# Minibinder substitutions against an Alteribacter hydrogenase maturation protease

Target sequence: MKEIVVIGIGSRLMKDDAIGLSTVEALVKRGNLPEVRFVIGETDIDYCLSEVDQARVGTIVIVDAMICGGEPGEVTCRELEEINRDKMLPVSPHNLHLFSYLFQDHLAEKTKVIGIEPAEVDVHCGLSIKLEAMQELIADKTEEILKHICRKGK

Starting binder, 93 residues: SFNVNYYKEYYEYASSQLPELNLNKLKILNKGFLFSVPQDFAKLGRMYKSGSEEERKETIKNMKELSEVAEKMLAKFAEAIKKAEEREKEEKN

This is the structural model for those sequences.
């Protein structure tokens, strides 16, 4: 079985831009996906890439705050190669740098993006009240998606 | 290294979608953009300090291009937000 690497990205300083990080942290704490390598990437692109072993990786999953056309807290999964066609917009332009490196290294075809719709983005440590109330639901949906990805890898 | 072309691609992609977004989503994206740009100028500043003469010239070019695309994007956000405010005011009537 090839490795599955799940990377949470975002800024803890910008309310719901942290939702990808808090979701991955919750899944690490749950411990229900032992075959997944979880990475708390924040905004450190070099660290994120260093945690990917290109010889072993089969699937990369990026978990991030994205505008996907849905309601706050909605969880959507798409192929990285299709996010432009599917009109997904990352909250932070910084995440485009990570996507660009994945394209340059020929890893984009192995990469899925789990986008989580934010309710608020502003300078503040901590999620919006709305997304904080939804954290367990968001983690449940993200875990369900990841379990499906793990079953396909068998 | 820094690649301003991805900002230009983001600008083209995102600016075409802004008319479709509601006011709250526009404010979210606008704030995310405003927070991100200063961080990239700080990164370029560090690259300038540590760079060779050729790298410094390239960094200055990237700073100028980032400034130009950031100004255009902020103007697009302002225009889209104003139009969204008008649309949502009419919908309340």
């Amino acid at each position: 079985m090839k490795e599955i690497v799940v990377i949470g990205i975002g800024s803890r300083l910008m309310k719901d831009d942290a939702i990808g990080l808090s979701t991955v942290e919750a899944l690490v704490k749950r411990g229900n996906l032992p075959e997944v390598r979880f990475v708390i990437g924040e905004t450190d692109i070099d660290y994120c890439l260093s945690e990917v072993d290109q010889a072993r990786v089969g699937t990369i999953v990026i978990v991030d705050a994205m505008i996907c056309g849905g309601e706050p807290g909605e969880v959507t999964c798409r192929e990285l190669e299709e996010i432009n066609r599917d009109k997904m917009l990352p909250v932070s332009p910084h995440n485009l740098h990570l996507f660009s490196y994945l394209f340059q290294d020929h890893l984009a075809e192995k990469t899925k993006v789990i986008g989580i719709e934010p309710a608020e983005v502003d300078v503040h440590c901590g999620l919006s009240i709305k997304l904080e109330a939804m954290q367990e639901l968001i983690a449940d949906k993200t875990e369900e998606i990841l379990k499906h990805i793990c079953r396909k890898g068998k | 290294s820094f690649n301003v072309n991805y900002y230009k691609e983001y600008y083209e992609y995102a600016s075409s979608q802004l008319p479709e977004l509601n006011l709250n989503k526009l404010k979210i994206l606008n704030k995310g953009f405003l927070f991100s740009v200063p961080q990239d100028f700080a990164k370029l500043g560090r690259m300038y300090k540590s760079g060779s003469e050729e790298e410094r010239k390239e960094t200055i070019k990237n700073m100028k291009e980032l400034s130009e695309v950031a100004e255009k994007m902020l103007a697009k956000f302002a225009e889209a937000i104003k139009k969204a405010e008008e649309r949502e005011k009419e919908e309340k009537n």

The binder's first helix lies along target residues I83 to Y101. Its second helix reaches target I67, the stretch from E117 to V123, L13, M14 and H94. Below, target residues are marked as such and all others belong to the binder. Every structure and binding outcome here is a computer prediction, not a measurement.

## The two contact helices

The first mutant combines Y7A, Y10V and L29M. Y7 rests on target P93, Y10 on target P90 and L96, and L29 on target I67 and L89. It shows much poorer predicted binding than the start. The model cannot place it reliably. Losing two aromatic rings may be responsible, but the substitutions cannot be separated.

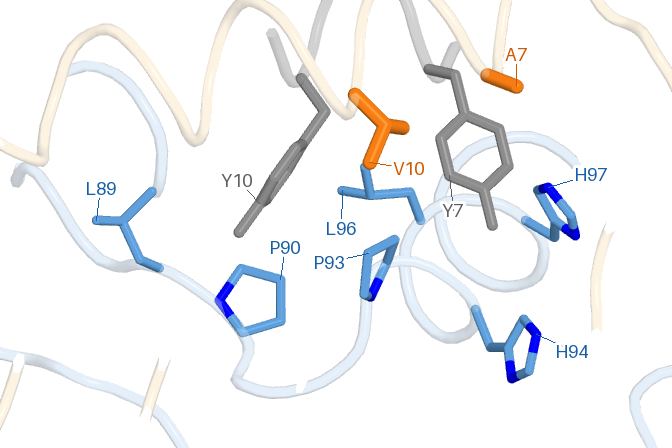
Y10V and Y7A laid onto the earlier pose near target P90, P93 and L96, with old side chains gray, new ones orange and target residues blue. In every panel, a dashed line is a polar contact in that particular model; only those that persist from model to model count as bonds in the text.

Next come Y6P, Q17L and K64E. Y6 touches target S100, Q17 touches target K87 and L89, and K64, in the third helix, has no steady contact. This mutant is predicted to engage the target more strongly and becomes the best design so far. P6 meets target P93, H94 and H97, L17 keeps K87 of the target, and E64 stays clear. E9 gains a hydrogen bond to target H97. The first helix may seat better, though no single substitution can be credited.

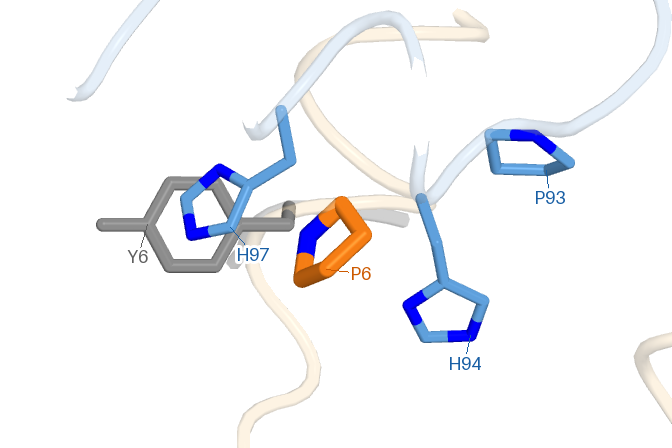
Y6P near target P93, H94 and H97, with the earlier binder laid onto the mutant's pose.

Y10F, F33M and F35M alter three rings: Y10 lies against target L89, S92, P93 and L96, F33 against target P93, and F35 against target L13, M14 and V123. Applied to the best design so far, they strongly disfavor modelled binding. F10 keeps only target P93 and L96, M33 just grazes target P93, and M35 loses target L13. Thinner packing at all three positions probably adds up.

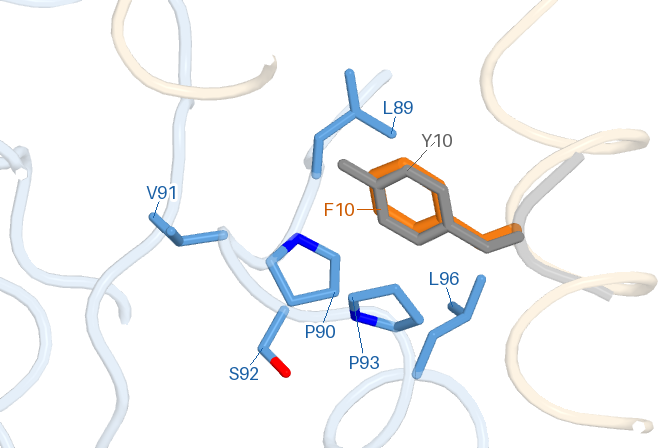
Y10F beside target L89, S92, P93 and L96.

N24Y enlarges a residue that only brushes target A119. The prediction is a worse binder. Y24 reaches target P72 and A119, so the added contact does not explain the result.

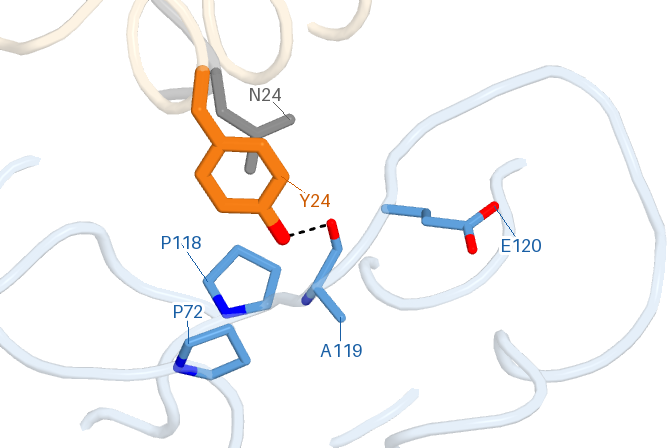
N24Y beside target P72 and A119.

E9I, L29D and K31P come together. E9 hydrogen-bonds to target H97 and S100, L29 touches target I67 and L89, and K31 forms a salt bridge with target D122. Predicted affinity weakens sharply, and no dependable complex emerges. Removing polar partners, putting a charge on a hydrophobic patch and placing proline within a helix could each contribute.

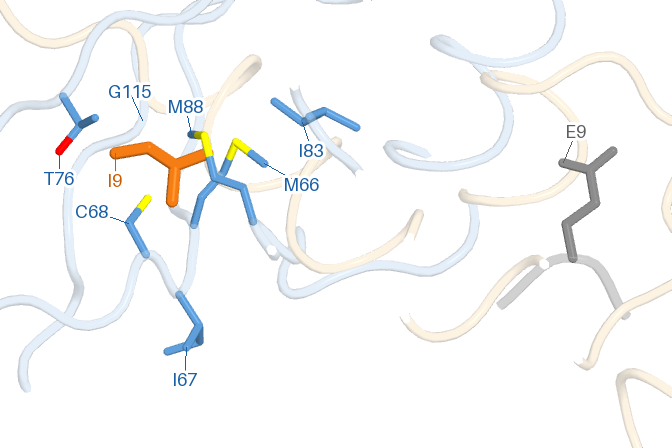
E9I laid onto the earlier pose, with target M66, I67, I83 and M88 among the residues drawn.

## The second helix and its neighbors

F35H changes the ring that covers target L13, M14 and V123. The mutant is predicted to bind more loosely than the best design so far. H35 retains target L13 and M14 but loses V123, suggesting that a smaller, more polar ring suits this nonpolar patch less well.

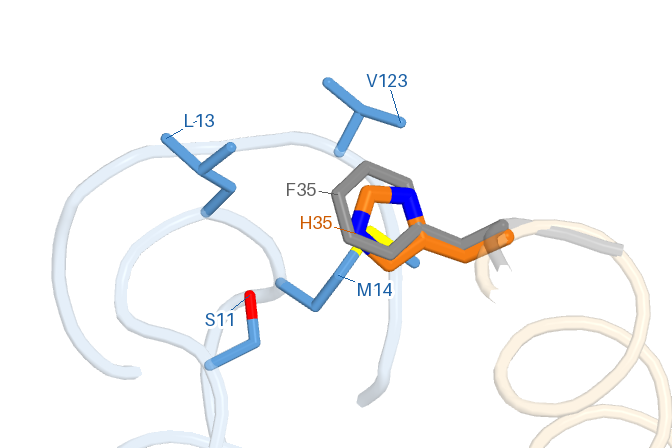
F35H beside target L13, M14 and V123.

L29A trims the side chain lying on target I67 and L89. Predicted binding is essentially unchanged, and L29 stays. A29 only skims target I67, L89 and V91, while neighboring contacts shift, with F35 trading target L13 for D122. Leucine's bulk appears dispensable here.

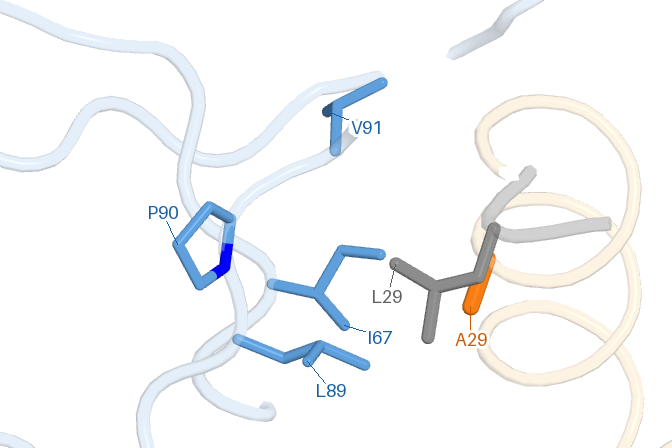
L29A beside target I67, L89 and V91.

Y7E, E20D and I28Q affect the Y7 contact with target P93, the E20 salt bridge with target K87, and the I28 contacts with target I67, P118 and V121. The mutant is expected to engage the target far less strongly, and its position is uncertain. Polar side chains replacing two hydrophobic contacts are a plausible cause.

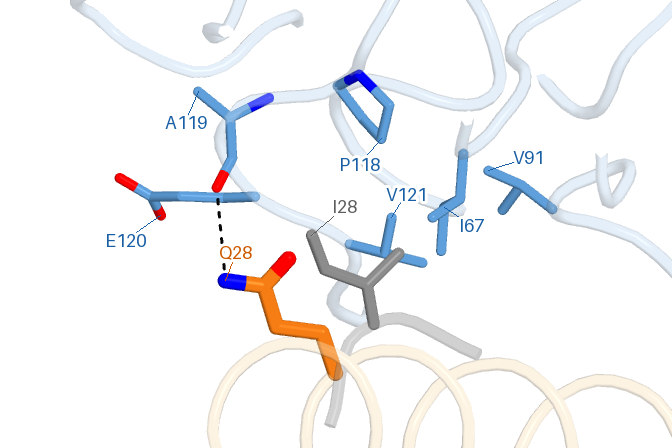
I28Q near target I67, P118 and V121.

E9Q, A14P and K25Y follow. E9 bonds to target H97 and S100, and A14 touches target L89. K25 lies along target I67 and G69, hydrogen-bonds to the target G70 backbone and pairs with target E117. Together the substitutions disfavor predicted binding. Y25 hydrogen-bonds to target E117 and the G69 backbone, but Q9 and P14 make no steady contact, and P6 and Y7 leave target P93. Proline may distort the first helix, and the lost salt bridge may also matter.

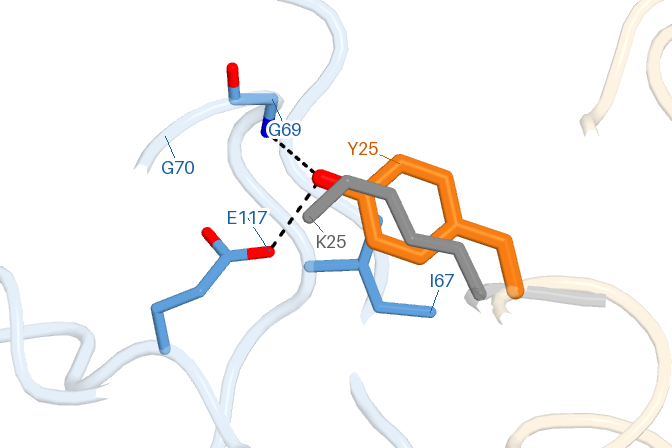
K25Y beside target I67, G69, G70 and E117.

I28F, L29M and K31W alter the residues facing target I67, L89, P118, V121 and D122. The model indicates a much worse binder and finds no convincing placement. The two large rings may crowd the target loop, and tryptophan cannot form the salt bridge to target D122.

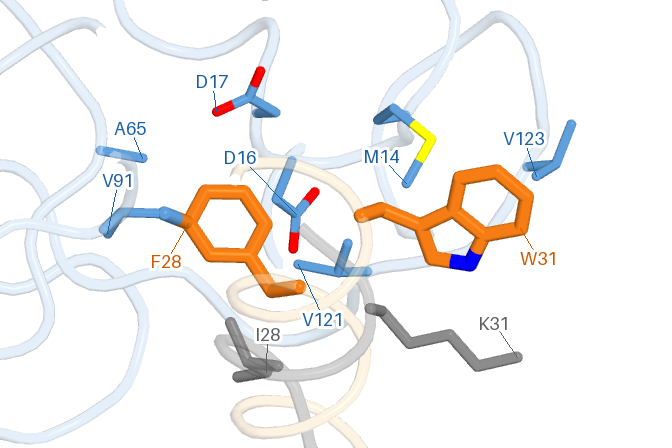
I28F and K31W with target M14, V91, V121 and V123.

P38V replaces a proline in the second helix that has no steady target contact. Predicted affinity improves, and this becomes the best design so far. V38 makes no steady contact either, and E20 loses its packing against target K87 while keeping the salt bridge. The contacts do not explain the gain, but restoring a backbone NH may steady the helix.

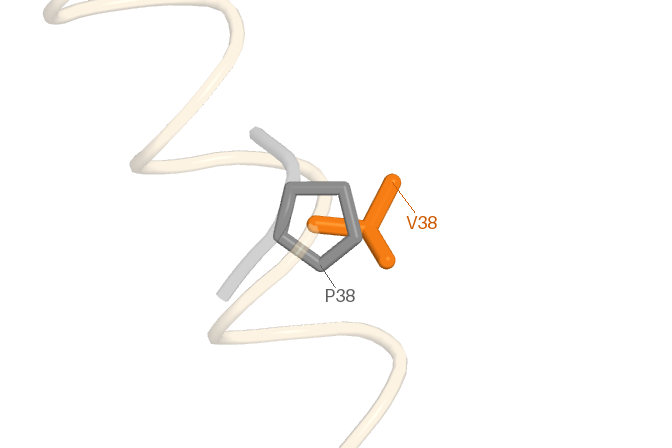
P38V, with no target residue close enough to be drawn.

## Around target I67, L89 and E117

Y13I, K25H and L29F are combined. Y13 hydrogen-bonds to the backbone of target I83 and M88 and lies against target N84, L89 and L96. K25 holds target G70 and E117, and L29 touches target I67 and L89. The mutant is predicted to be far looser. I13 keeps only target L89, H25 hydrogen-bonds to target E117 but loses G70, and F29 adds target V91. The lost backbone bonds and salt bridge probably outweigh that addition.

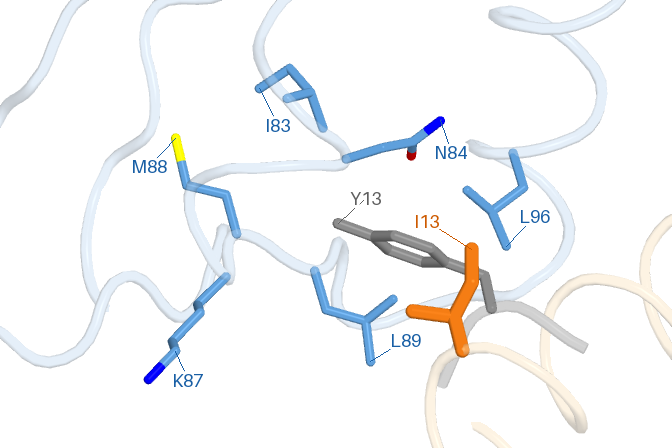
Y13I beside target I83, N84, M88, L89 and L96.

K25L alone replaces the lysine that touches target I67 and G69 and bonds to G70 and E117. This mutant shows much poorer predicted binding. L25 retains only target I67. Leucine can mimic lysine's hydrocarbon stem but not its charged tip, so the polar interactions appear to be what counts.

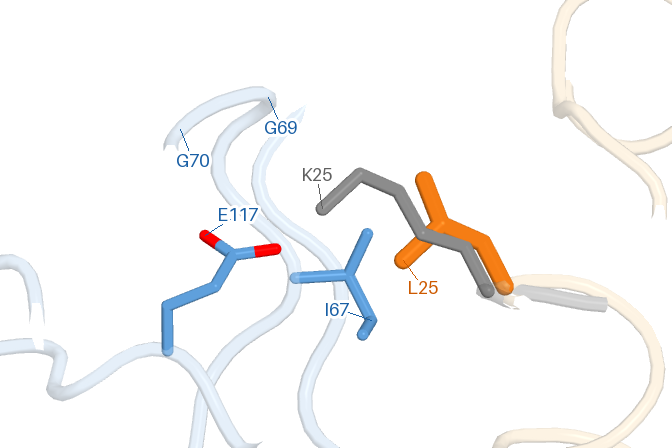
K25L beside target I67, G69, G70 and E117.

The next mutant carries Y10W, L21V and K25R. Y10 covers target L89, S92, P93 and L96, L21 grazes target I67, and K25 bonds to target G70 and E117. It is predicted to engage the target less strongly than the best design so far. R25 preserves both polar interactions and V21 remains peripheral, while W10 loses target S92 and A14 loses target L89. The larger ring may shift the first helix, though its effect is not isolated.

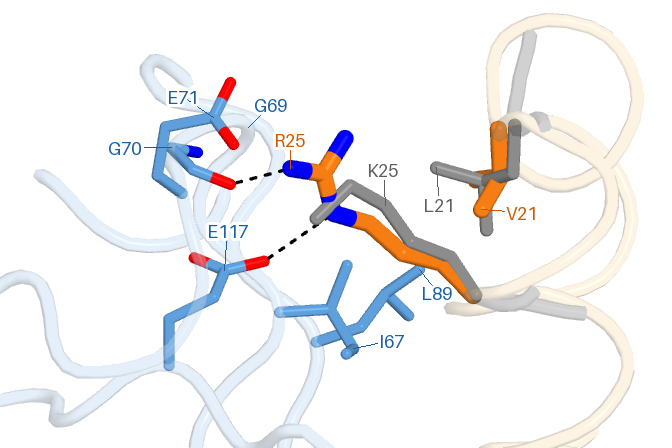
K25R and L21V near target I67, G70, L89 and E117.

## Target M14, K87 and H94

F35K puts a charge where phenylalanine meets target L13, M14 and V123. It disfavors binding in the model. K35 touches only target M14. As with histidine, a polar side chain seems a poor cover for this patch.

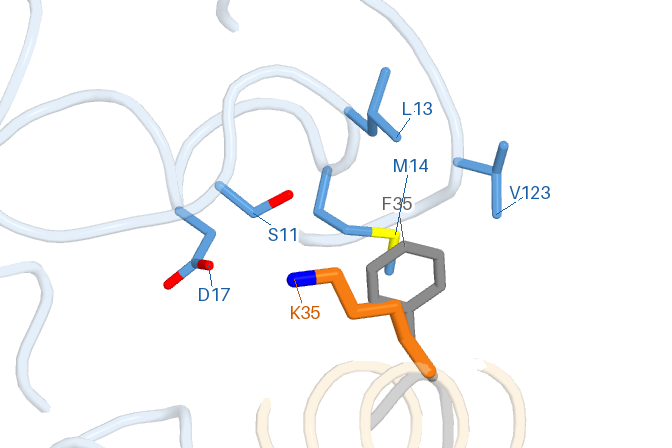
F35K beside target L13, M14 and V123.

E20D shortens the acid paired with target K87. The change is predicted to be about neutral, and E20 stays. D20 keeps the salt bridge, probably because the flexible lysine can reach either carboxylate.

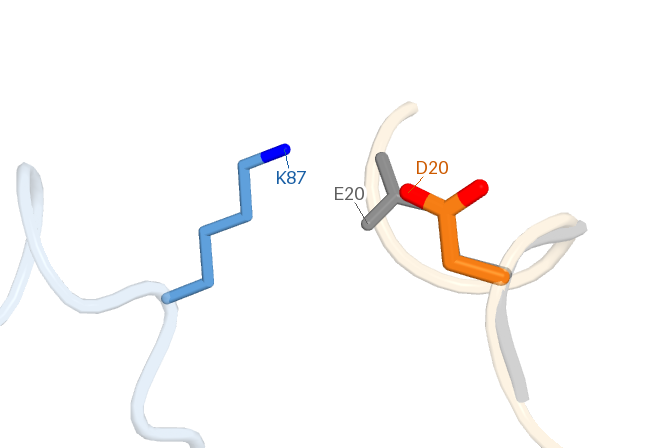
E20D beside target K87.

E9F, L17N and L29F replace residues that contact target H97 and S100, target K87, and target I67 and L89, respectively. Expected affinity weakens greatly. F9 lies against target N84 instead, N17 scarcely reaches target K87, and F29 adds target V91. P6 leaves target P93 and H94, which suggests that the first helix is displaced.

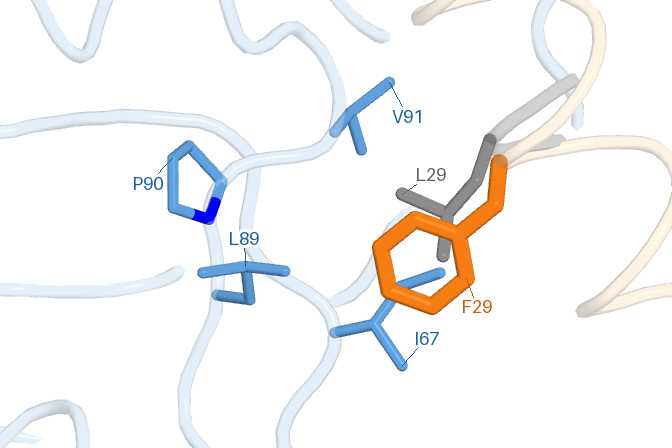
L29F beside target I67, L89 and V91.

E20Q, F35L and D40Q alter the salt bridge to target K87, the ring on target L13, M14 and V123, and a hydrogen bond to target H94. The prediction is looser binding. Q20 hydrogen-bonds to target K87, L35 trades target L13 for D122, and Q40 touches target H94 without bonding. Weaker polar pairing and the missing ring may share responsibility.

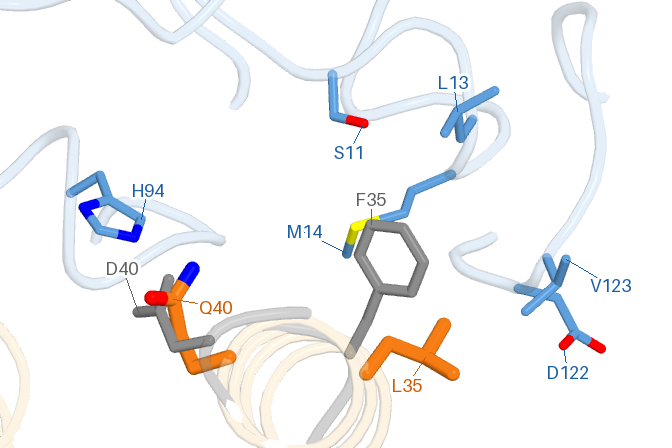
F35L and D40Q near target L13, M14, H94, D122 and V123.

## The interface as a whole

The best design overall carries Y6P, Q17L, P38V and K64E. It is predicted to bind better than the start, with a confidently modelled interface.

Final sequence: SFNVNPYKEYYEYASSLLPELNLNKLKILNKGFLFSVVQDFAKLGRMYKSGSEEERKETIKNMEELSEVAEKMLAKFAEAIKKAEEREKEEKN

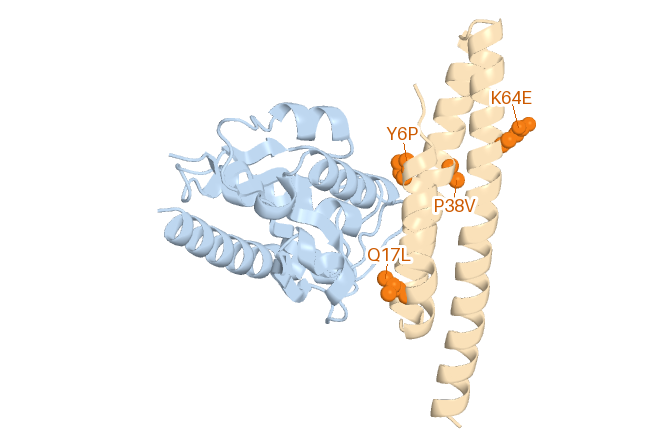
The final complex, with the target pale blue, the binder pale orange and side chains that differ from the start as orange spheres.

The predictions most clearly favor a positively charged side chain at binder position 25, where lysine reaches target E117 and the G70 backbone, and phenylalanine at 35, over target L13, M14 and V123. They also prefer valine to proline at 38, away from direct contact.

Evidence from combined substitutions is less specific. It favors keeping Y7, Y10 and F33 around target P93, Y13 bonded to the target backbone, and I28 against target P118 and V121. It also supports the polar pairs of E9 with target H97 and S100, K31 with target D122, and D40 with target H94. P6 and L17 are favored only as part of a set with E64. Position 20 accepts either acid, and position 29 tolerates alanine.

The predictions argue against a purely hydrophobic residue at 25, polar residues at 35 and tyrosine at 24. More tentatively, they disfavor proline at 14 or 31 and large rings at 28 and 31.